Designing a nanobody against a polymerase beta nucleotidyltransferase domain

The target is a polymerase beta nucleotidyltransferase domain-containing protein from the Patescibacteria group.

Target sequence: MIKRKYLKEITKTICRIQPNKNAQFFIYGSSLIKKRFGDVDLGIMGDVKKVDIIKLKEEFTNSTLPYFVDVVNFNTASKAFKENVFNKKIVWIKP

Starting nanobody, numbered sequentially along its chain: DVQLVESGGGLVQPGGSLRLSCAASESIAGWPALAWYRQGPGEQRELVAVIIGRTNTFYADSVKGRFTISRDNAKNMVYLLMSNLRPEDTAVYYCNRGHEGPWGQGTQVTVSS

A model of the two together, with the target as the first chain:
Amino acid sequence: MIKRKYLKEITKTICRIQPNKNAQFFIYGSSLIKKRFGDVDLGIMGDVKKVDIIKLKEEFTNSTLPYFVDVVNFNTASKAFKENVFNKKIVWIKP
Amino acid sequence: DVQLVESGGGLVQPGGSLRLSCAASESIAGWPALAWYRQGPGEQRELVAVIIGRTNTFYADSVKGRFTISRDNAKNMVYLLMSNLRPEDTAVYYCNRGHEGPWGQGTQVTVSS
Repeated sequence: MIKRKYLKEITKTICRIQPNKNAQFFIYGSSLIKKRFGDVDLGIMGDVKKVDIIKLKEEFTNSTLPYFVDVVNFNTASKAFKENVFNKKIVWIKP
Repeated sequence: DVQLVESGGGLVQPGGSLRLSCAASESIAGWPALAWYRQGPGEQRELVAVIIGRTNTFYADSVKGRFTISRDNAKNMVYLLMSNLRPEDTAVYYCNRGHEGPWGQGTQVTVSS
């Protein structure tokens, strides 16, 4: 599972881009379950601008996090994908 | 320790309506999301509805168009309005913050002719 210090760094990165307060962020996928993992899946939903997603991807690419952070826009994701994700463990981020 | 207490379940005929309530022991105003799940006899717990932020909602296909999730942050309440109920909706219903637990006792909904 992802360590708390890295969750805090992800939260700080989200805060730096000053997202709309109606945007919601969450971690899902294998980083919440597996002992070893290469990617952290970050979901975004709500009032999210495309430029904010681009900024966030750039911030994570340039970060010192030991993971690739895969930023996924759930507003455009398939209904089947969202249903599958929301039926499993997720961690909501409170920036 | 946050407690979420479900209520409002009961026995109802097919086509009927119920409103489920979930009371939180603390303010929910800052909570990013709240959800309803259900577990039928011998089945795994499944997602029913999610409210993300104040107004963004997502519903399982099996309930879309029949169920409405809402939240009242001032009252620390989450609701599930269920209409046009079917026998397949029979389950124990749970509210949750969108994580695996701890779960409350739930509220039983039984749809039977």

None of these binders was made or tested, and every structure and binding outcome is a computed prediction.

1. The binder's Ala33, in CDR1, rests against target Trp92, and its Asn56, in CDR2, grazes target Gly46. Do A33G and N56I weaken or strengthen binding? They are predicted to strengthen it, and this design becomes the baseline. Gly33 keeps only faint contact with Trp92, while Ile56 packs against target Met45 and Gly46. The binder's His99 also gains contact with target Asn87, and its Glu100 forms a salt bridge with target Lys89. A nonpolar side chain beside methionine plausibly helps, though neither change is tested alone.

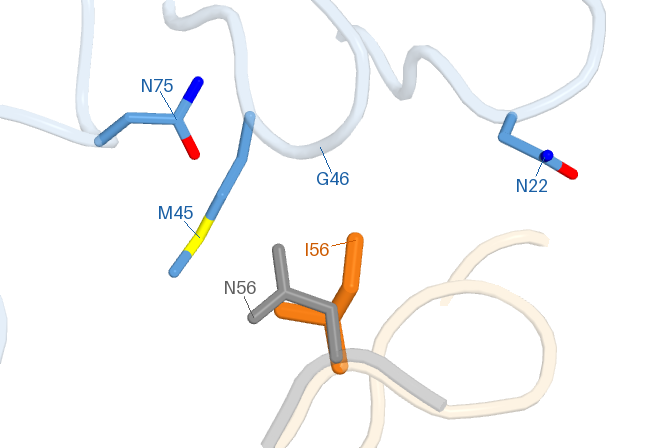
N56I near target Met45 and Gly46, with the old side chain gray, the new one orange and target residues blue. In every panel, a dashed line is a polar contact in that particular model; only those that persist from model to model count as bonds in the text.

2. Binder Ile56 covers target Met45 and Gly46. In CDR3, Gly98 makes a backbone hydrogen bond with target Ile90, and His99 touches target Asn87 and Lys88, bonding to the Asn87 backbone. How does a design with I56T, G98D and H99V compare with the baseline? It is predicted to bind more weakly. Thr56 keeps only Met45, Asp98 hardly reaches Ile90, and Val99 shifts to target Lys89. The lost hydrogen bonds may contribute.

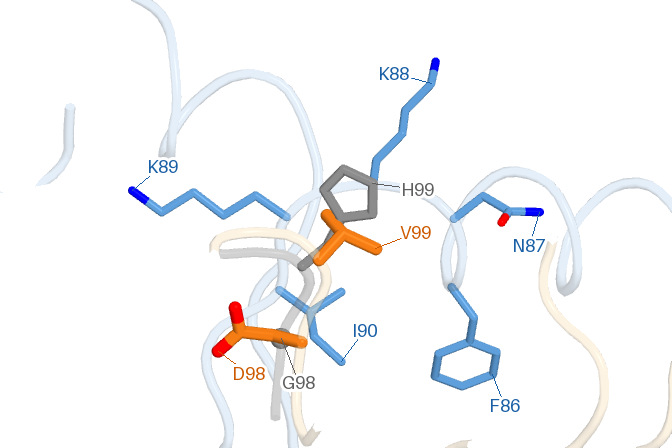
H99V and G98D beside target Asn87, Lys88, Lys89 and Ile90.

3. In CDR2, Gly53 brushes target Gln24, and Phe58 lies across the target's helical patch of Lys79, Lys82, Glu83 and Phe86. Binder Gly98 bonds to the target's Ile90 backbone. Do G53A, F58L and G98L improve the fit? No, predicted binding is far worse. The binder has no reliable placement, so there are no new contacts to explain which change matters.

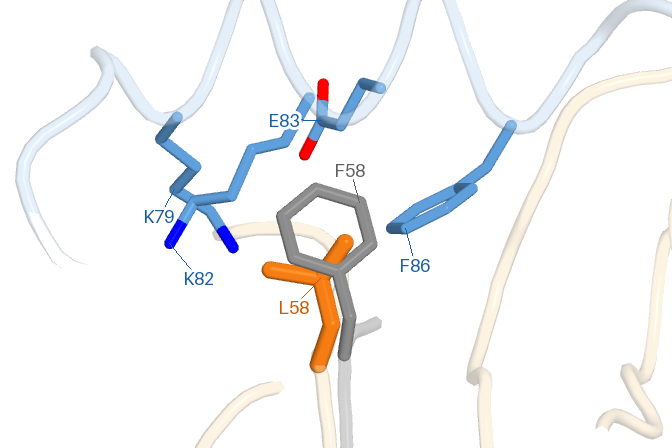
F58L with target Lys79, Lys82, Glu83 and Phe86.

4. Binder Gly33 just reaches target Trp92, while Phe58 covers the helical patch. Gain, loss or no change from G33L and F58P? A large predicted loss, with no dependable model of the complex. Proline removes an aromatic face and restricts the backbone, and leucine adds bulk near Trp92. Either could be responsible.

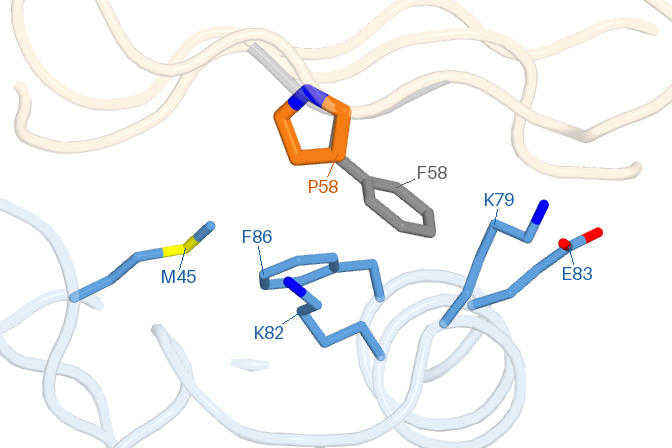
F58P, laid onto the baseline pose, near target Lys79, Lys82, Glu83 and Phe86.

5. The binder's Val50, in CDR2, and Phe58 both touch target Phe86. After V50I and F58Y, does binding go down? Yes, it is predicted to fall. Ile50 still meets Phe86, but Tyr58 holds only target Lys82. The added bulk of the two changes may displace the ring from the rest of the patch.

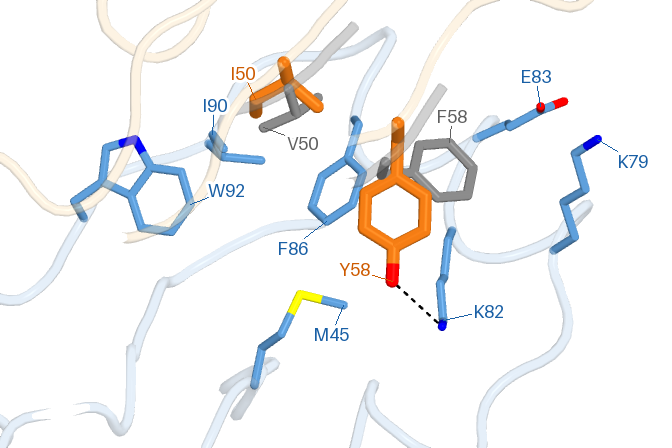
F58Y and V50I around target Lys82 and Phe86.

6. The binder's Pro32, in CDR1, sits against target Trp92, and Phe58 spans the helical patch. Do P32Y and F58W weaken or strengthen binding? They are predicted to weaken it greatly, and the binder's position becomes uncertain. Both side chains are larger, so crowding is possible, but there are no trustworthy contacts to confirm it.

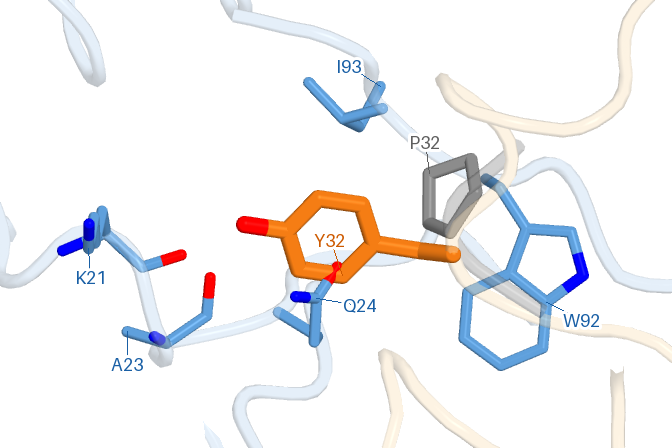
P32Y, laid onto the baseline pose, near target Gln24, Trp92 and Ile93.

7. Binder Pro32 and Phe58 again start on target Trp92 and the helical patch, respectively. How does a design with P32N and F58Y bind? More weakly than the baseline, in the prediction. Asn32 keeps Trp92 and forms hydrogen bonds with target Gln24 and the Ile93 backbone. Tyr58 bonds to the target's Lys79 backbone and packs on Lys79, Glu83 and Phe86, but loses Lys82. New hydrogen bonds need not help, perhaps because polar groups must shed water to make them.

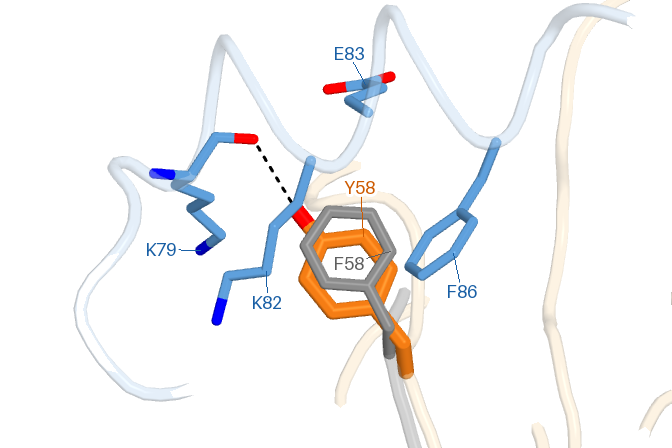
F58Y beside target Lys79, Lys82, Glu83 and Phe86.

8. Binder Pro32 contacts target Trp92, and Gly53 lightly touches target Gln24. Do P32A and G53D improve complementarity? No, predicted binding worsens sharply, and no convincing pose emerges. Phe58 is intact here, so keeping it is not enough. Proline's rigidity or glycine's small size and backbone freedom may be needed.

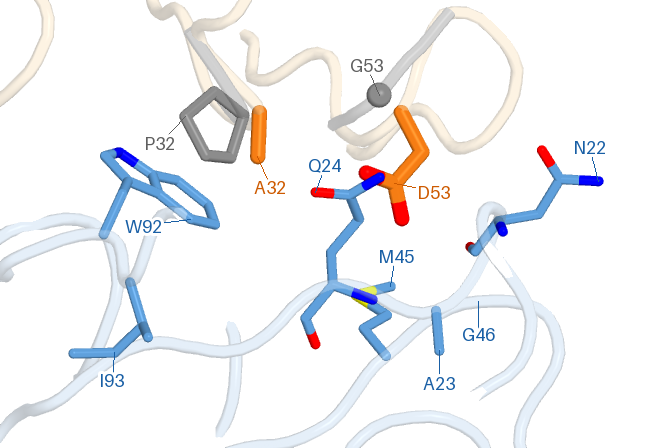
P32A and G53D, laid onto the baseline pose, near target Gln24, Met45 and Trp92.

9. The binder's Ile52, in CDR2, touches target Gln24, Met45, Phe86 and Trp92, while Gly98 bonds to the target's Ile90 backbone. Gain, loss or no change from I52A and G98F? A predicted gain, and both changes enter the baseline. Ala52 retains Gln24 and Trp92, and Phe98 packs against Phe86, Ile90 and Trp92. The smaller residue may make room for the ring on this nonpolar surface. Binder Asp61 gains a hydrogen bond involving backbone with target Glu83, and His99 trades packing on target Asn87 for Lys89. The binder's Glu100 loses its salt bridge.

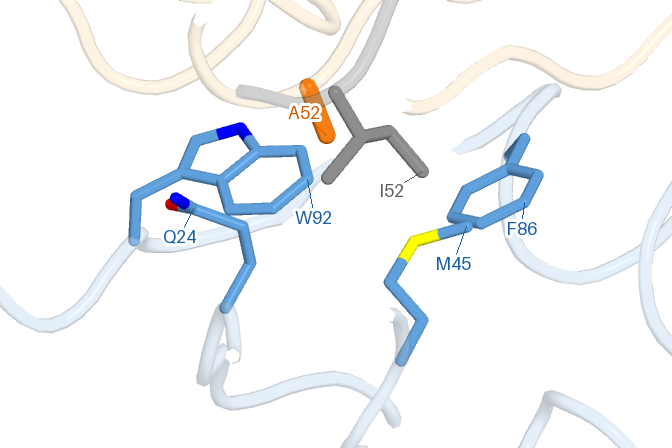
I52A among target Gln24, Met45, Phe86 and Trp92.

10. Binder Ala52 meets target Gln24 and Trp92, Phe58 covers the helical patch, and Phe98 meets target Phe86, Ile90 and Trp92. After A52L, F58L and F98A, does binding go down? Yes, predicted binding drops steeply. Leu52 exchanges Gln24 for target Met45, Leu58 loses target Glu83, and Ala98 loses Phe86. Binder Asp61 also loses its bond to Glu83. A larger residue at 52 apparently cannot make up for the missing rings.

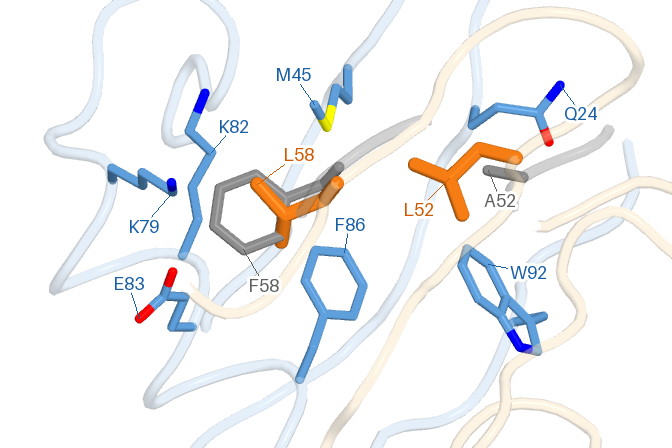
F58L and A52L near target Met45, Glu83, Phe86 and Trp92.

11. Binder Pro32 now touches target Trp92 and Lys94, and Phe58 remains on the lysine-bearing helical patch. Do P32D and F58D weaken or strengthen binding? The prediction is that they weaken it. Asp32 keeps both neighbors, while Asp58 forms a salt bridge with target Lys82 but gives up the ring's packing. An exposed charge pair is probably a poor substitute for that broad contact.

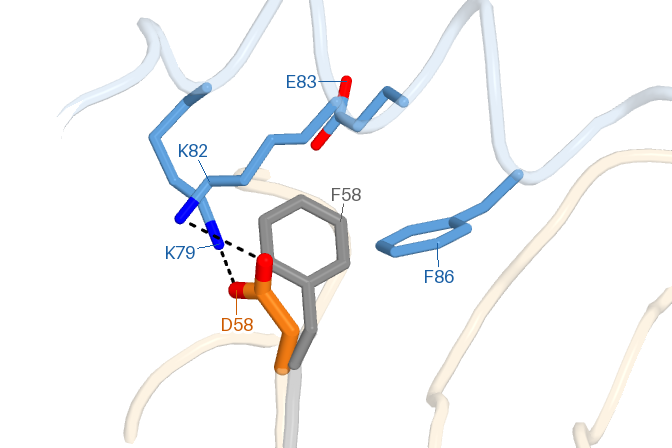
F58D with target Lys79, Lys82, Glu83 and Phe86.

12. Binder Gly33 skims target Trp92, and Phe58 lies on the helical patch. How does a design with G33N and F58L compare with the baseline? It is predicted to bind far more weakly, with no reliable pose. Leu58 allowed a pose in design 10, so Asn33 may add to the trouble, although the other changes differ too.

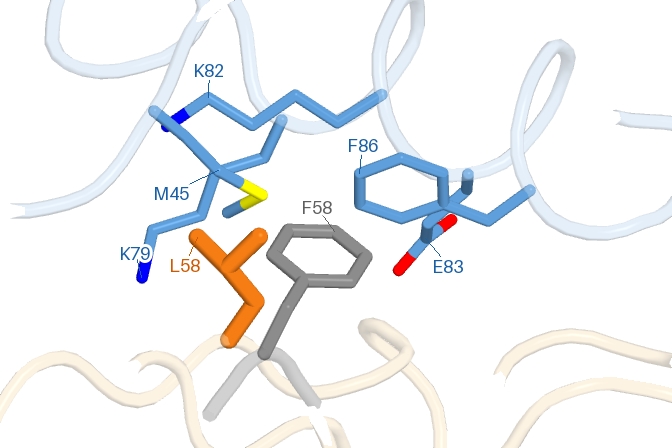
F58L near target Met45, Lys79, Lys82, Glu83 and Phe86.

13. Binder His99 bonds to the target's Asn87 backbone and touches target Lys88 and Lys89. Arg54 in CDR2 and Gly101 in CDR3 have no lasting target contact. Do R54E, H99Y and G101E improve the fit? Yes, predicted binding improves, and this becomes the baseline. Tyr99 hydrogen-bonds to Asn87 and packs against Asn87, Lys88 and Lys89. The binder's framework residues Tyr37 and Arg45 gain contacts with Asn87. Its Leu47 gains target Glu83 but loses a hydrogen bond to Asn87, and Ala52 loses target Gln24. Tyrosine plausibly suits this site by combining a broad ring with a polar group. Neither new glutamate makes steady contact, but their charge could favor this lysine-rich target, so the credit cannot be assigned.

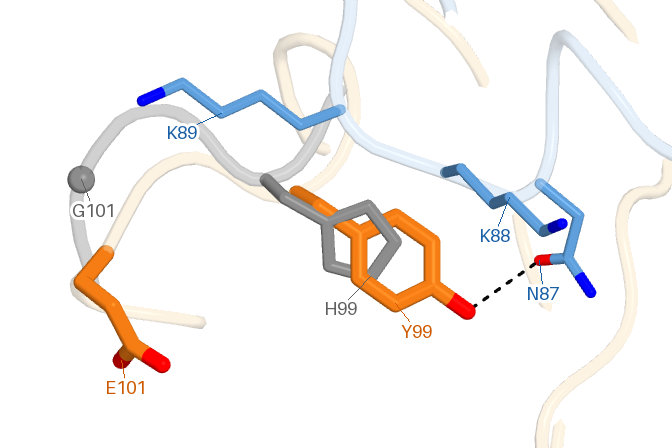
H99Y and G101E with target Asn87, Lys88 and Lys89.

14. Binder Ile56 now touches target Gln24, Met45 and Gly46, and Phe58 covers the helical patch. Gain, loss or no change from I56V and F58M? A predicted loss. Val56 keeps only Gly46, Met58 loses target Lys79, and binder Pro32 slips off target Lys94. Both replacements are nonpolar, which suggests that reach and shape also matter.

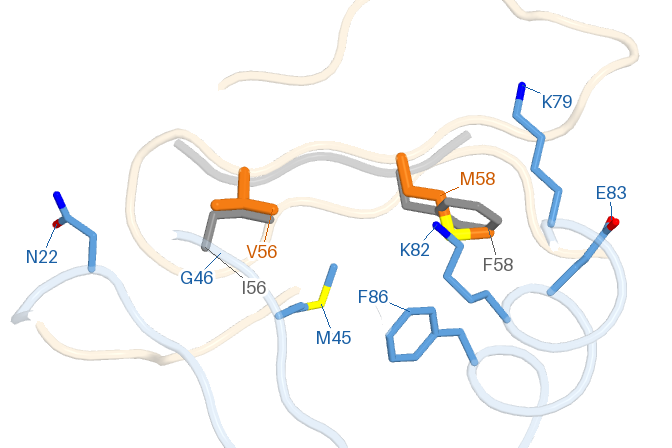
F58M and I56V near target Met45, Gly46, Lys79 and Phe86.

15. In CDR1, Trp31 makes no steady target contact, and Gly33 grazes target Trp92. After W31I and G33A, does binding go down? No, it is predicted to stay about level, and the baseline is kept. Ile31 makes no steady contact either, while Ala33 packs against Trp92. A methyl group seems to fit at 33, which hints that design 1 owed more to Ile56 than to Gly33.

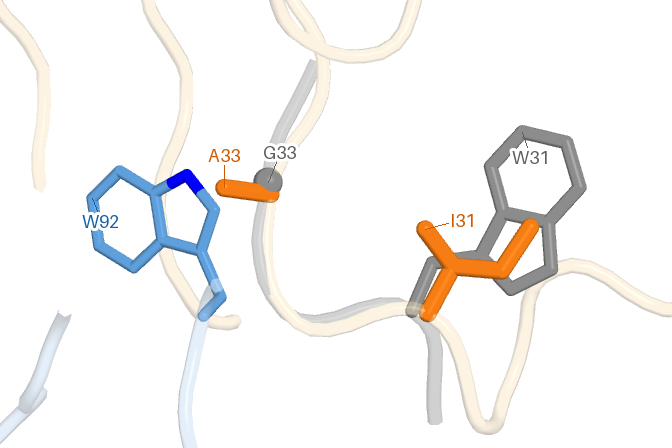
G33A and W31I with target Trp92.

16. Binder Gly33 and Gly53 lightly touch target Trp92 and Gln24, respectively, and Phe58 spans the helical patch. Do G33T, G53E and F58Q weaken or strengthen binding? They are predicted to weaken it severely, leaving no credible pose. Crowding at the glycine sites and loss of the ring are both possible causes.

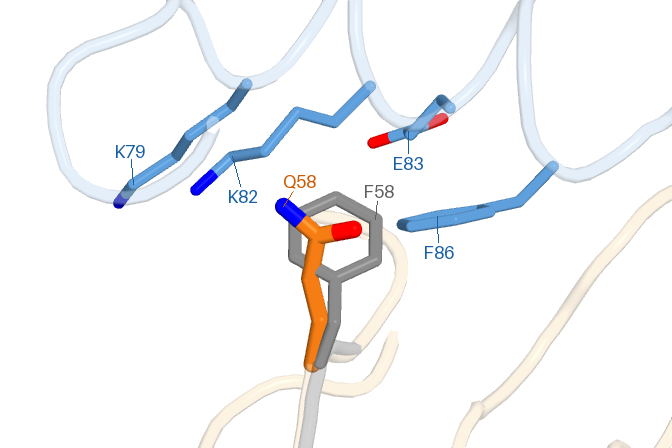
F58Q, laid onto the baseline pose, with target Lys79, Lys82, Glu83 and Phe86.

17. Binder Phe58 covers the helical patch, while Tyr99 bonds to target Asn87 and packs on Asn87, Lys88 and Lys89. How does a design with F58N and Y99F bind? Far more weakly than the baseline, by prediction. Asn58 merely brushes target Lys82, and Phe99 loses the hydrogen bond and Lys89. Binder Tyr37, Arg45 and Leu47 also lose contacts with Asn87. Weakening both sites probably loosens the wider interface.

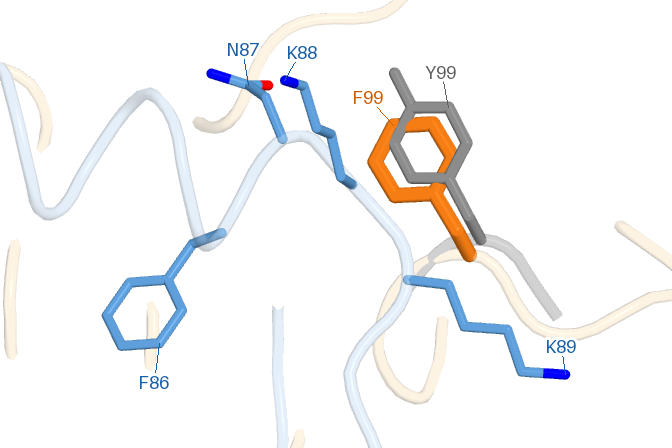
Y99F beside target Phe86, Asn87, Lys88 and Lys89.

Design 13 is the best overall and is predicted to bind far better than the start, with a confidently modelled interface. It carries A33G, I52A, R54E, N56I, G98F, H99Y and G101E.

Final sequence: DVQLVESGGGLVQPGGSLRLSCAASESIAGWPGLAWYRQGPGEQRELVAVIAGETITFYADSVKGRFTISRDNAKNMVYLLMSNLRPEDTAVYYCNRFYEEPWGQGTQVTVSS

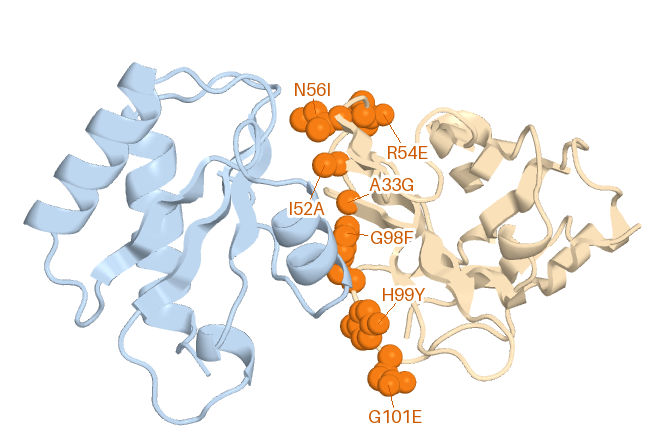
The final complex, with the target pale blue, the binder pale orange and side chains that differ from the start as orange spheres.

What does this target want from a binder? The predictions favor nonpolar and aromatic cover around target Phe86 and Trp92. Binder Phe58 spans the helical patch, Val50 touches Phe86, and Phe98, paired with a small Ala52, reaches Phe86, Ile90 and Trp92. Pro32 rests on target Trp92 and Lys94, and Ile56 on target Gln24, Met45 and Gly46. At 99, the predictions favor a ring that can hydrogen-bond to target Asn87. The binder's framework also contributes: Tyr37, Arg45 and Leu47 gather around target Phe86 and Asn87, and Asp61 pairs with target Lys79.

The predictions argue against replacing binder Phe58, Pro32 or Gly53, shortening Ile56, or going beyond alanine at 33. They also discourage trading broad packing for a salt bridge or extra hydrogen bonds. Every design combined changes, so these preferences are inferred from patterns and are not established for any single residue.